The target was a DUF3168 domain-containing protein from Sphingopyxis, or possibly a single domain of it. Its binding site combined a glycine-rich turn, neighboring aromatic and acidic side chains, and the end of the chain. The binder was a 90-residue minibinder that met this surface with its fourth and fifth helices and its tail. All structures and binding effects described here were computed, and none were measured.

Target sequence: MIDATVTYSLSPGMLADLMVTAIEGGCGYWAHELELVSGTDLFEPPYYADPRFYCSPFKLALTDCEGDVHTIDADTLAKGWRLLNELYPRRALAVVDETYDAEDADVFLQLAVYGEIVYG

Starting binder, the first lead: VSEEDLREFIREFTRSQSEVFEKYGPAETVEELREILEKMSPEDRKLFARTFFLHIMEELKKRKDAEGYEELYEELFELQREYARKYRRR

Predicted structure:
Amino acid sequence: MIDATVTYSLSPGMLADLMVTAIEGGCGYWAHELELVSGTDLFEPPYYADPRFYCSPFKLALTDCEGDVHTIDADTLAKGWRLLNELYPRRALAVVDETYDAEDADVFLQLAVYGEIVYG
Amino acid sequence: VSEEDLREFIREFTRSQSEVFEKYGPAETVEELREILEKMSPEDRKLFARTFFLHIMEELKKRKDAEGYEELYEELFELQREYARKYRRR
């Protein structure tokens, strides 16, 4: 028996694309509002689409449909990526292969925010 | 700066979601929007909702000085909550 562990990292570019897909295509049925609390916002709108946004400290506030406010920062997104790989490896592979869809991105965002899939 | 301006906003926004609203027509009020959502197939409704509420709230913020803004905001929020609760896993 041979065991191997493979770790996939998200580049700023891959993370930006994943966040655009989640925010603009995936989460709108449960996510009510997204606010930039801190971070670089000197880019062309929307700020979360620019890979450079993820290269320095940032904080977002996401208000869900129940009115609960969730902080999103680099640690939150790292948690989401870890959980996606641990719990939904086919979806995580689709992200790496750039074949994922809005549902995959939504699952990533929910894992980041809630630690589990709450909606859908 | 009037309620007519906000009705036009809803109409133009729902029209811009064109592929879904070509089939169901545009809305001018949140109540009309609720009626349209109820007519949608489960598949159309799911696809539509994934993009709609966050995007319309983002665009509405550009009109936060409009008369009736707070009421429209709360109506859209309530509609989203009603919808999302149907898909909550627990």
């Amino acid at each position: 028996m041979i065991d191997a562990t493979v770790t996939y990292s998200l580049s700023p570019g891959m993370l930006a694309d994943l966040m655009v897909t989640a925010i603009e295509g995936g989460c709108g049925y449960w996510a009510h509002e997204l606010e930039l609390v801190s971070g670089t916002d000197l880019f062309e709108p929307p700020y979360y689409a620019d890979p450079r946004f993820y290269c320095s400290p940032f904080k977002l506030a996401l208000t869900d449909c129940e009115g609960d406010v969730h902080t999103i920062d680099a640690d939150t997104l790292a948690k989401g990526w870890r959980l996606l790989n641990e719990l939904y490896p086919r979806r995580a592979l689709a992200v790496v292969d750039e074949t994922y869809d809005a549902e995959d991105a939504d699952v990533f965002l929910q894992l980041a925010v809630y630690g589990e899939i709450v909606y859908g | 700066v009037s309620e007519e301006d906000l009705r036009e906003f809803i109409r133009e926004f729902t029209r811009s979601q064109s592929e879904v609203f070509e089939k169901y027509g545009p809305a001018e009020t949140v109540e009309e929007l609720r009626e349209i959502l109820e007519k949608m197939s489960p598949e159309d409704r799911k696809l539509f909702a994934r993009t709609f509420f966050l995007h319309i709230m983002e665009e509405l913020k550009k009109r936060k000085d409009a008369e009736g803004y707070e009421e429209l905001y709360e109506e859209l929020f309530e509609l989203q909550r009603e919808y999302a609760r149907k898909y909550r896993r627990r």

## Round 1: Arg88

Checked in silico, glutamine in place of Arg88 looked like a wash. This tail residue traded contacts with target Val118 and Tyr119 for packing on Tyr29 and Gly120 and a backbone hydrogen bond to Gly120. Other contacts shifted, and binder Arg50 lost its salt bridge to target Asp106. Gains and losses may have balanced, and the starting design remained the current lead.

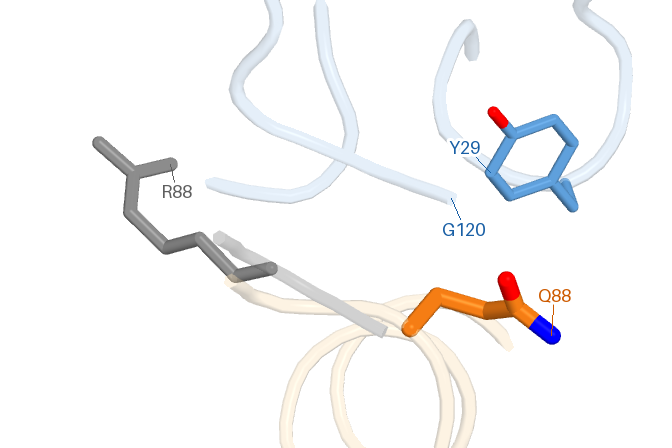
Glutamine (new, orange) in place of Arg88 (old, gray, overlaid on the new pose), with target Tyr29 and Gly120 in blue. Dashes in these pictures mark polar contacts in a single prediction; the text follows the consensus of the predictions, so the two can differ.

## Round 2: Tyr83

The variant with isoleucine in place of Tyr83 was predicted to bind more tightly than the current lead, and replaced it. The tyrosine, on helix 5, had packed against target Tyr29, whereas isoleucine made no lasting contact. Binder Lys46 now lay against Tyr29, so removing the ring may have let that neighbor settle in.

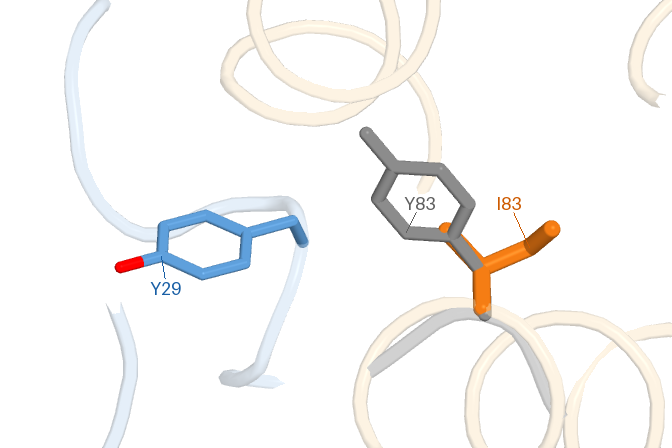
Isoleucine in place of Tyr83, with target Tyr29.

## Round 3: Arg50

In this model, tyrosine in place of Arg50 appeared to leave the binder far worse at binding. From helix 4, the arginine had formed a salt bridge with target Asp106 and a hydrogen bond to the Gly26 backbone. Tyrosine still rested on Gly26 and Tyr29 but lost both polar links, which probably explained the drop. Arg50 stayed.

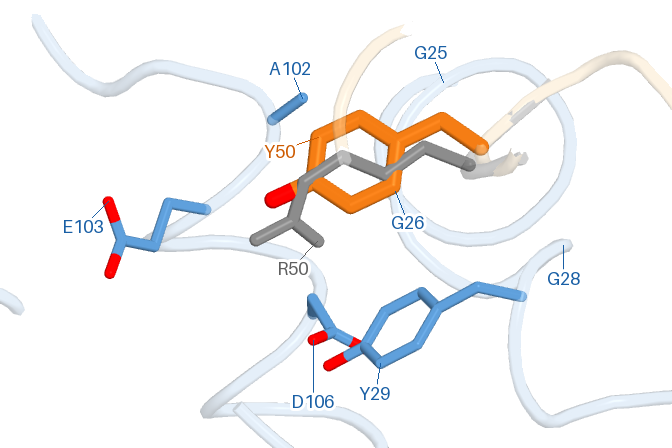
Tyrosine in place of Arg50, with target Gly26, Tyr29 and Asp106.

## Round 4: Phe53 and Lys62

Tyrosine in place of Phe53, with glutamate in place of Lys62, looked like a downgrade in silico and was dropped. Both sat on helix 4. Phe53 had only grazed target Gly28; tyrosine pressed on Gly28 and His32, while binder Lys46, Thr51 and Met57 lost contacts. Neither residue at position 62 held the target, but the two effects could not be separated.

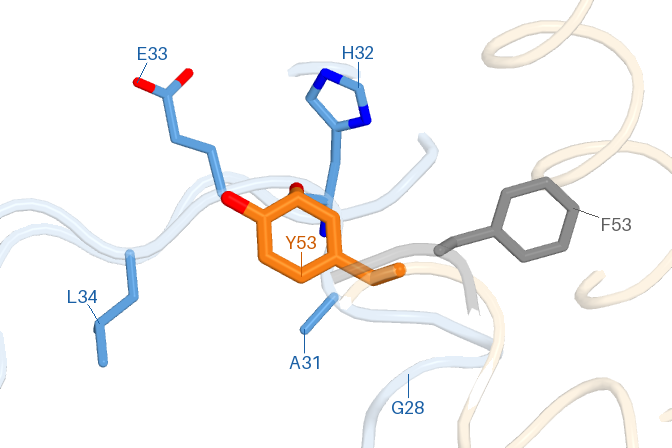
Tyrosine in place of Phe53, with target Gly28 and His32.

## Round 5: Arg50

With phenylalanine in place of Arg50, the binder was expected to bind far less tightly than the current lead, which stood. The ring covered target Gly25 and Tyr29 but had no polar group for Asp106 or Gly26. A new salt bridge from binder Arg88 to target Glu66 apparently could not compensate.

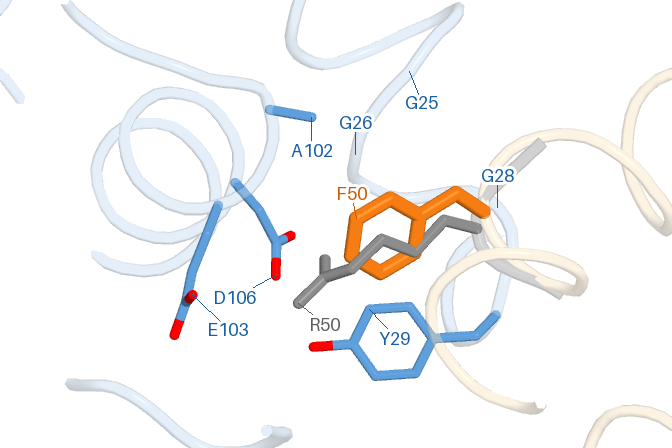
Phenylalanine in place of Arg50, with target Gly25, Gly26, Tyr29 and Asp106.

## Round 6: Arg50 and Glu58

Leucine in place of Arg50 and aspartate in place of Glu58 together appeared to make modelled binding far worse, and neither was kept. Leucine preserved packing on target Gly26 and Tyr29 without arginine's side-chain bonds. Further along helix 4, aspartate lost a marginal contact with target Leu34. Earlier rounds made position 50 the likelier cause.

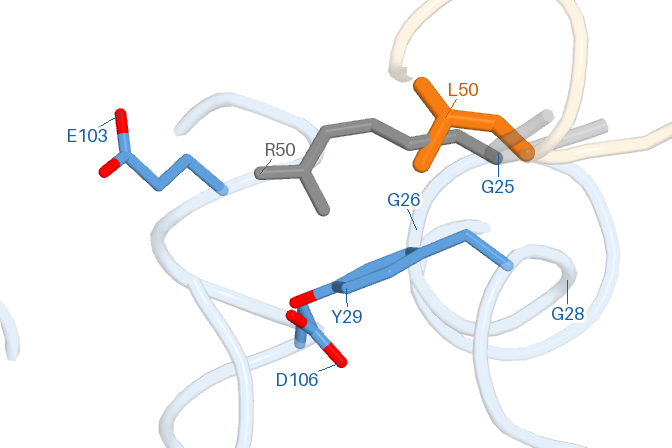
Leucine in place of Arg50, with target Gly26, Tyr29 and Asp106.

## Round 7: Arg81 and Arg85

Checked in silico, methionine in place of Arg81 and tryptophan in place of Arg85 looked like a large downgrade and were discarded. On helix 5, Arg81 had hydrogen-bonded to the target's Cys65 backbone, and Arg85 had paired with Glu66. Removing both positive charges beside this acid plausibly hurt, but the variant could not be placed reliably, so its contacts were unknown.

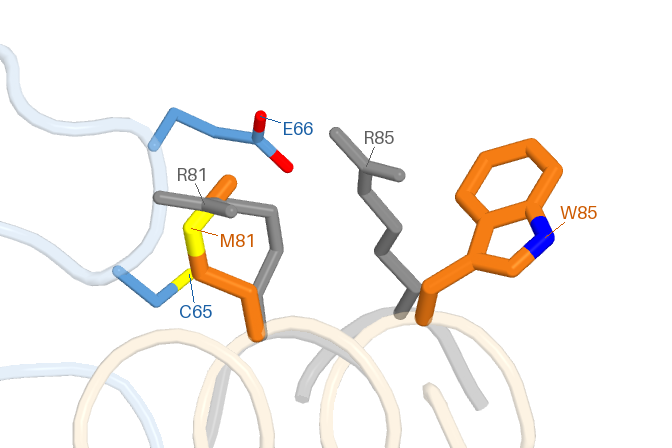
Methionine and tryptophan in place of Arg81 and Arg85, overlaid on the earlier pose with target Cys65 and Glu66.

## Round 8: Phe53 and Arg85

The variant with glutamate in place of Phe53 and lysine in place of Arg85 was predicted to bind far more weakly, and the lead held. No trustworthy pose emerged. Lysine kept the charge that had faced target Glu66, whereas glutamate put an acid near an already acidic target. That cast suspicion on position 53 without clearing position 85.

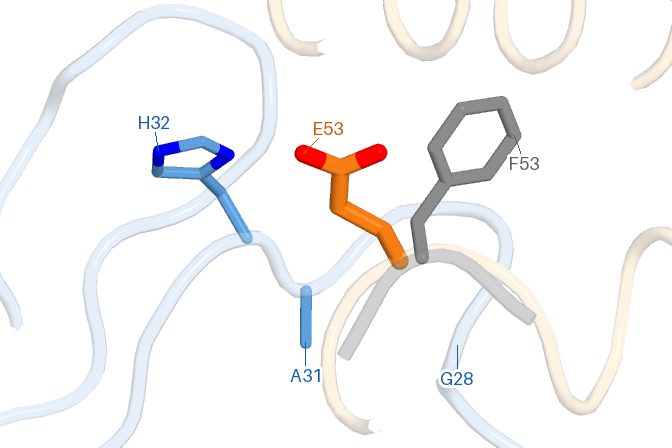
Glutamate in place of Phe53, with target Gly28, Ala31 and His32.

## Round 9: Gln80

In this model, lysine in place of Gln80 appeared to leave binding no better or worse, so glutamine stayed. This helix 5 position lost its contacts with target Tyr29, His32 and Cys65 but kept hydrogen bonds to the Gly28 and Ala31 backbones. Donating to those backbone oxygens may have been its main job.

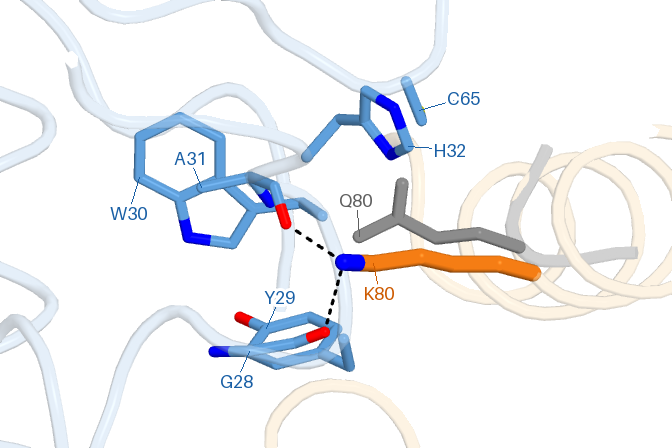
Lysine in place of Gln80, with target Gly28, Ala31 and His32.

## Round 10: Phe53 and Arg89

Methionine in place of Phe53, with leucine in place of Arg89, looked like a large downgrade in silico and was set aside. In the tail, Arg89 had lain along target Ile117 and Val118, forming a backbone hydrogen bond with the latter. The variant's pose was too uncertain to show which swap mattered.

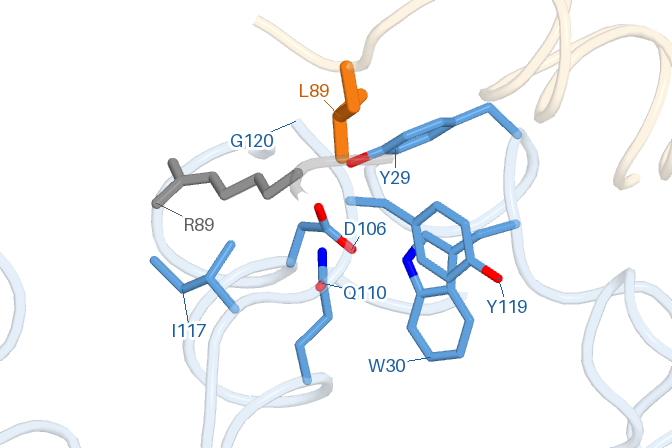
Leucine in place of Arg89, overlaid on the earlier pose with target Ile117, Tyr119 and Gly120.

## Round 11: Leu54

With phenylalanine in place of Leu54, the binder was predicted to bind more tightly and became the current lead. On helix 4, leucine had touched target Ile23 and Glu33; the ring lay against Ile23 and Glu24 instead. It may have suited that helical surface better, although binder Met57 and Gln80 lost some packing.

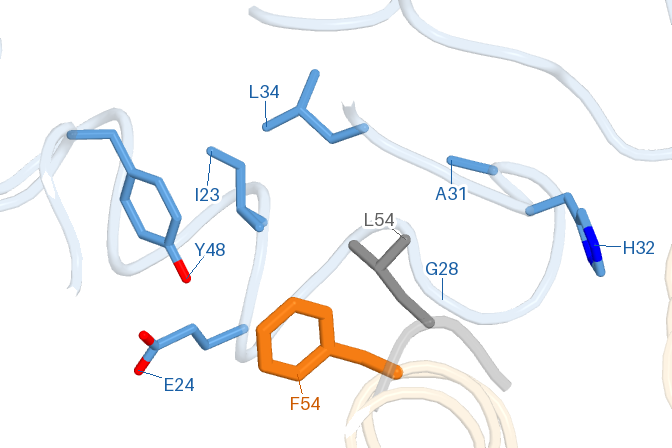
Phenylalanine in place of Leu54, with target Ile23 and Glu24.

## Round 12: Phe54

Threonine in place of Phe54 appeared to leave modelled binding about the same, and phenylalanine stayed. The small side chain merely brushed target Ile23 and Gly28. Extra packing therefore seemed an insufficient explanation for the previous gain, and the contacts did not reveal why threonine did as well.

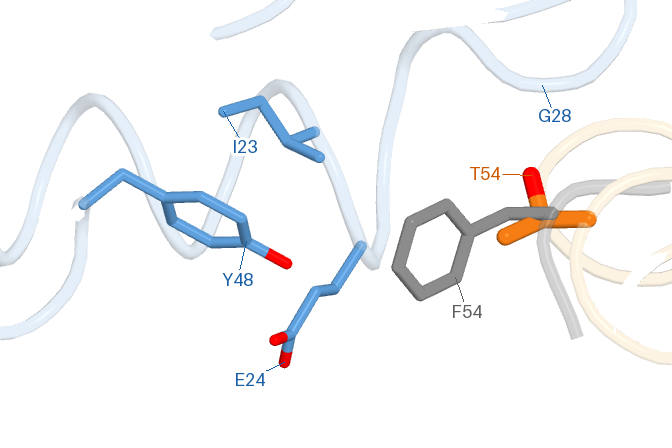
Threonine in place of Phe54, with target Ile23, Glu24 and Gly28.

## Round 13: Phe53

Checked in silico, tyrosine in place of Phe53, this time alone, looked like a large downgrade and was dropped. It leaned more firmly on target Gly28, while binder Lys46, Tyr73 and Arg81 lost contacts and Gln80 regained some. The added hydroxyl may have fitted poorly and shifted the surrounding interface.

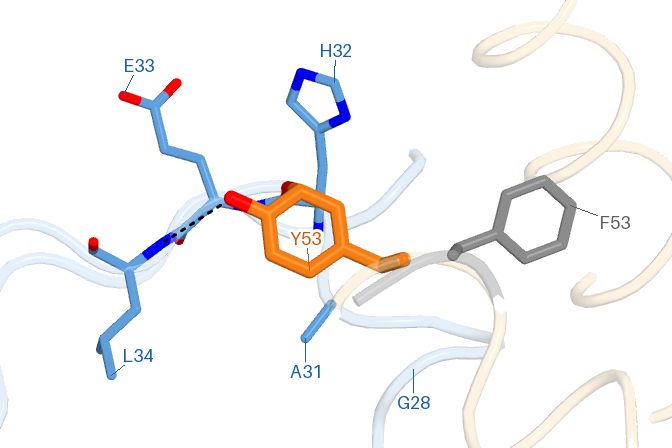
Tyrosine in place of Phe53, with target Gly28, Ala31 and His32.

## Round 14: Leu47 and Phe77

The variant with arginine in place of Leu47 and tyrosine in place of Phe77 was predicted to bind more tightly, and both swaps entered the lead. Position 47, on helix 4, made no steady contact before or after. On helix 5, Tyr77 kept the ring's packing on target His32 and Cys65 and added hydrogen bonds to the Asp64 and Gly67 backbones. Those bonds offered a plausible explanation, but arginine's charge could also have helped against this acidic target.

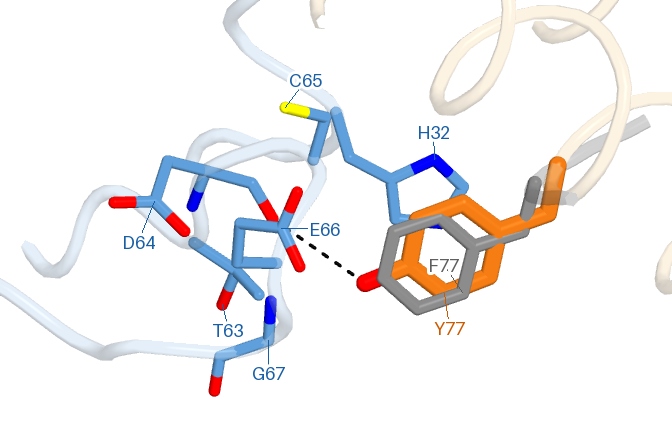
Tyrosine in place of Phe77, with target His32, Asp64, Cys65 and Gly67.

## Round 15: Arg50

In this model, tyrosine in place of Arg50 again appeared to leave the binder far worse at binding, and arginine was retained. The ring matched its packing on target Gly26, Tyr29 and Glu103 but not its bonds to Asp106 and Gly26. Filling the space was apparently not enough.

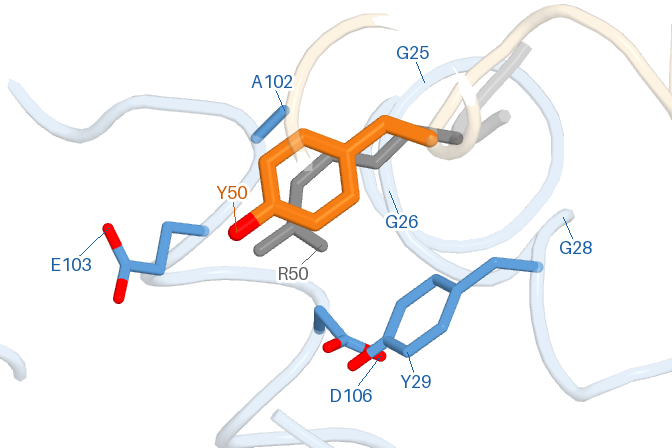
Tyrosine in place of Arg50, with target Gly26, Tyr29, Glu103 and Asp106.

## Round 16: Arg85 and Arg88

Tyrosine in place of Arg85, with leucine in place of Arg88, looked like a large downgrade in silico, so the lead stood. The salt bridge to target Glu66 vanished, as did binder Arg81's hold on Glu66 and the Cys65 backbone. Leu88 moved from target Val118 and Tyr119 to Tyr29 and Gly120. Glutamine had made a similar move harmlessly, which pointed tentatively to position 85.

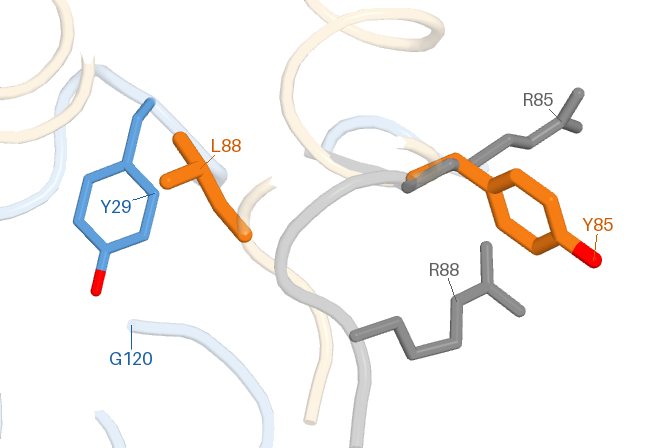
Tyrosine and leucine in place of Arg85 and Arg88, with the old binder overlaid on the new pose beside target Tyr29 and Gly120.

## Round 17: Ala49 and Gln80

With leucine in place of Ala49 and alanine in place of Gln80, the binder was expected to bind far less tightly, and neither swap was kept. Position 49, on helix 4, lost its backbone hydrogen bond to target Tyr29, perhaps through crowding. Alanine could not supply glutamine's hydrogen bonds to target Gly28, Ala31 and His32. Either loss could have been responsible.

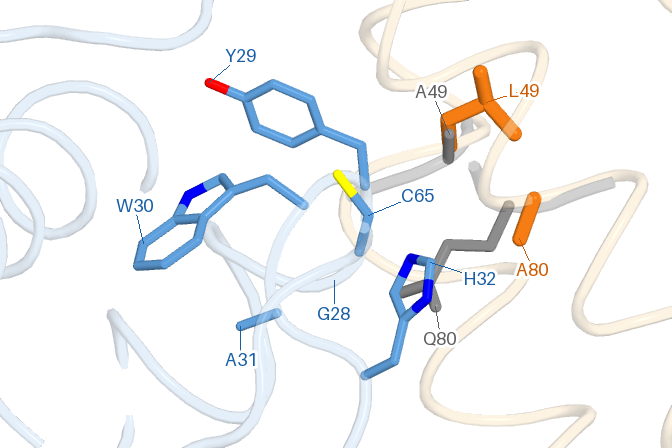
Leucine and alanine in place of Ala49 and Gln80, with target Gly28, Tyr29, Ala31 and His32.

## Round 18: Tyr73

Arginine in place of Tyr73 appeared to leave modelled binding no better or worse, and tyrosine stayed. This helix 5 position exchanged packing and a hydrogen bond with target His32 for a salt bridge to Glu33, while binder Tyr77 lost some of its contacts. The trade seemed roughly even.

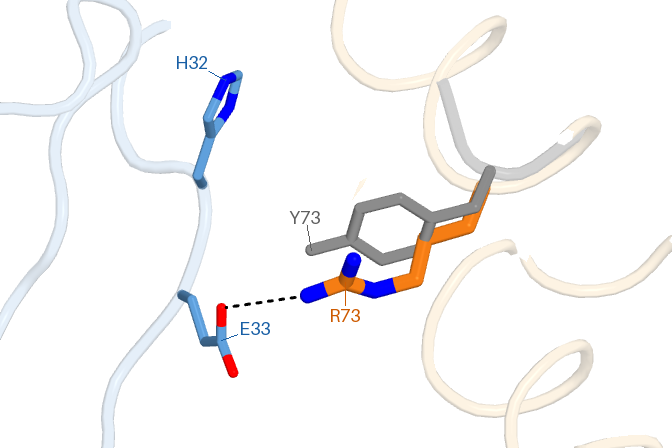
Arginine in place of Tyr73, with target His32 and Glu33.

## The resulting design

The best design overall came from round 14 and carried Arg47, Phe54, Tyr77 and Ile83. It was predicted to bind far better than the starting binder, with a confidently modelled interface.

Final sequence: VSEEDLREFIREFTRSQSEVFEKYGPAETVEELREILEKMSPEDRKRFARTFFFHIMEELKKRKDAEGYEELYEELYELQREIARKYRRR

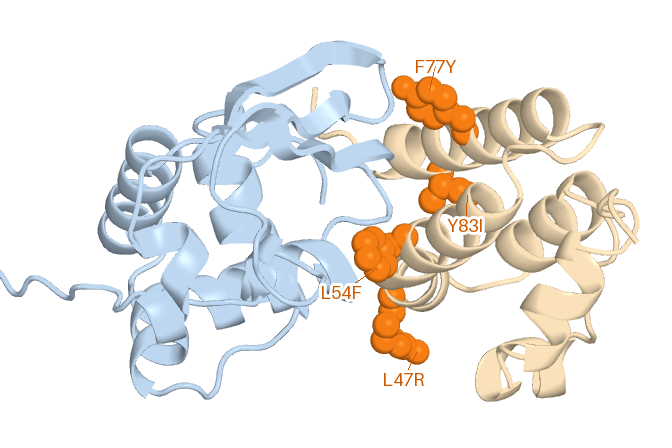
The final complex, with the target in pale blue, the binder in pale orange and the changed side chains as orange spheres.

The predictions favored polar anchors along the target's exposed backbone and acidic side chains. The clearest was binder Arg50, reaching target Gly26 and Asp106, although round 1 suggested that its salt bridge was not the whole explanation. Paired swaps gave more tentative support to a small residue at binder position 49, a hydrogen-bond donor at 80, tyrosine at 77, Arg81 and Arg85 beside target Glu66, and Arg89 along the target's end.

The modelled interface also preferred phenylalanine at binder position 53, isoleucine over tyrosine at 83, and phenylalanine or threonine over leucine at 54. Positions 73 and 88 each tolerated another polar residue. The changes it argued against were uncharged replacements for Arg50, a hydroxyl on Phe53 and, less certainly, hydrophobic residues in place of the arginines facing target Glu66.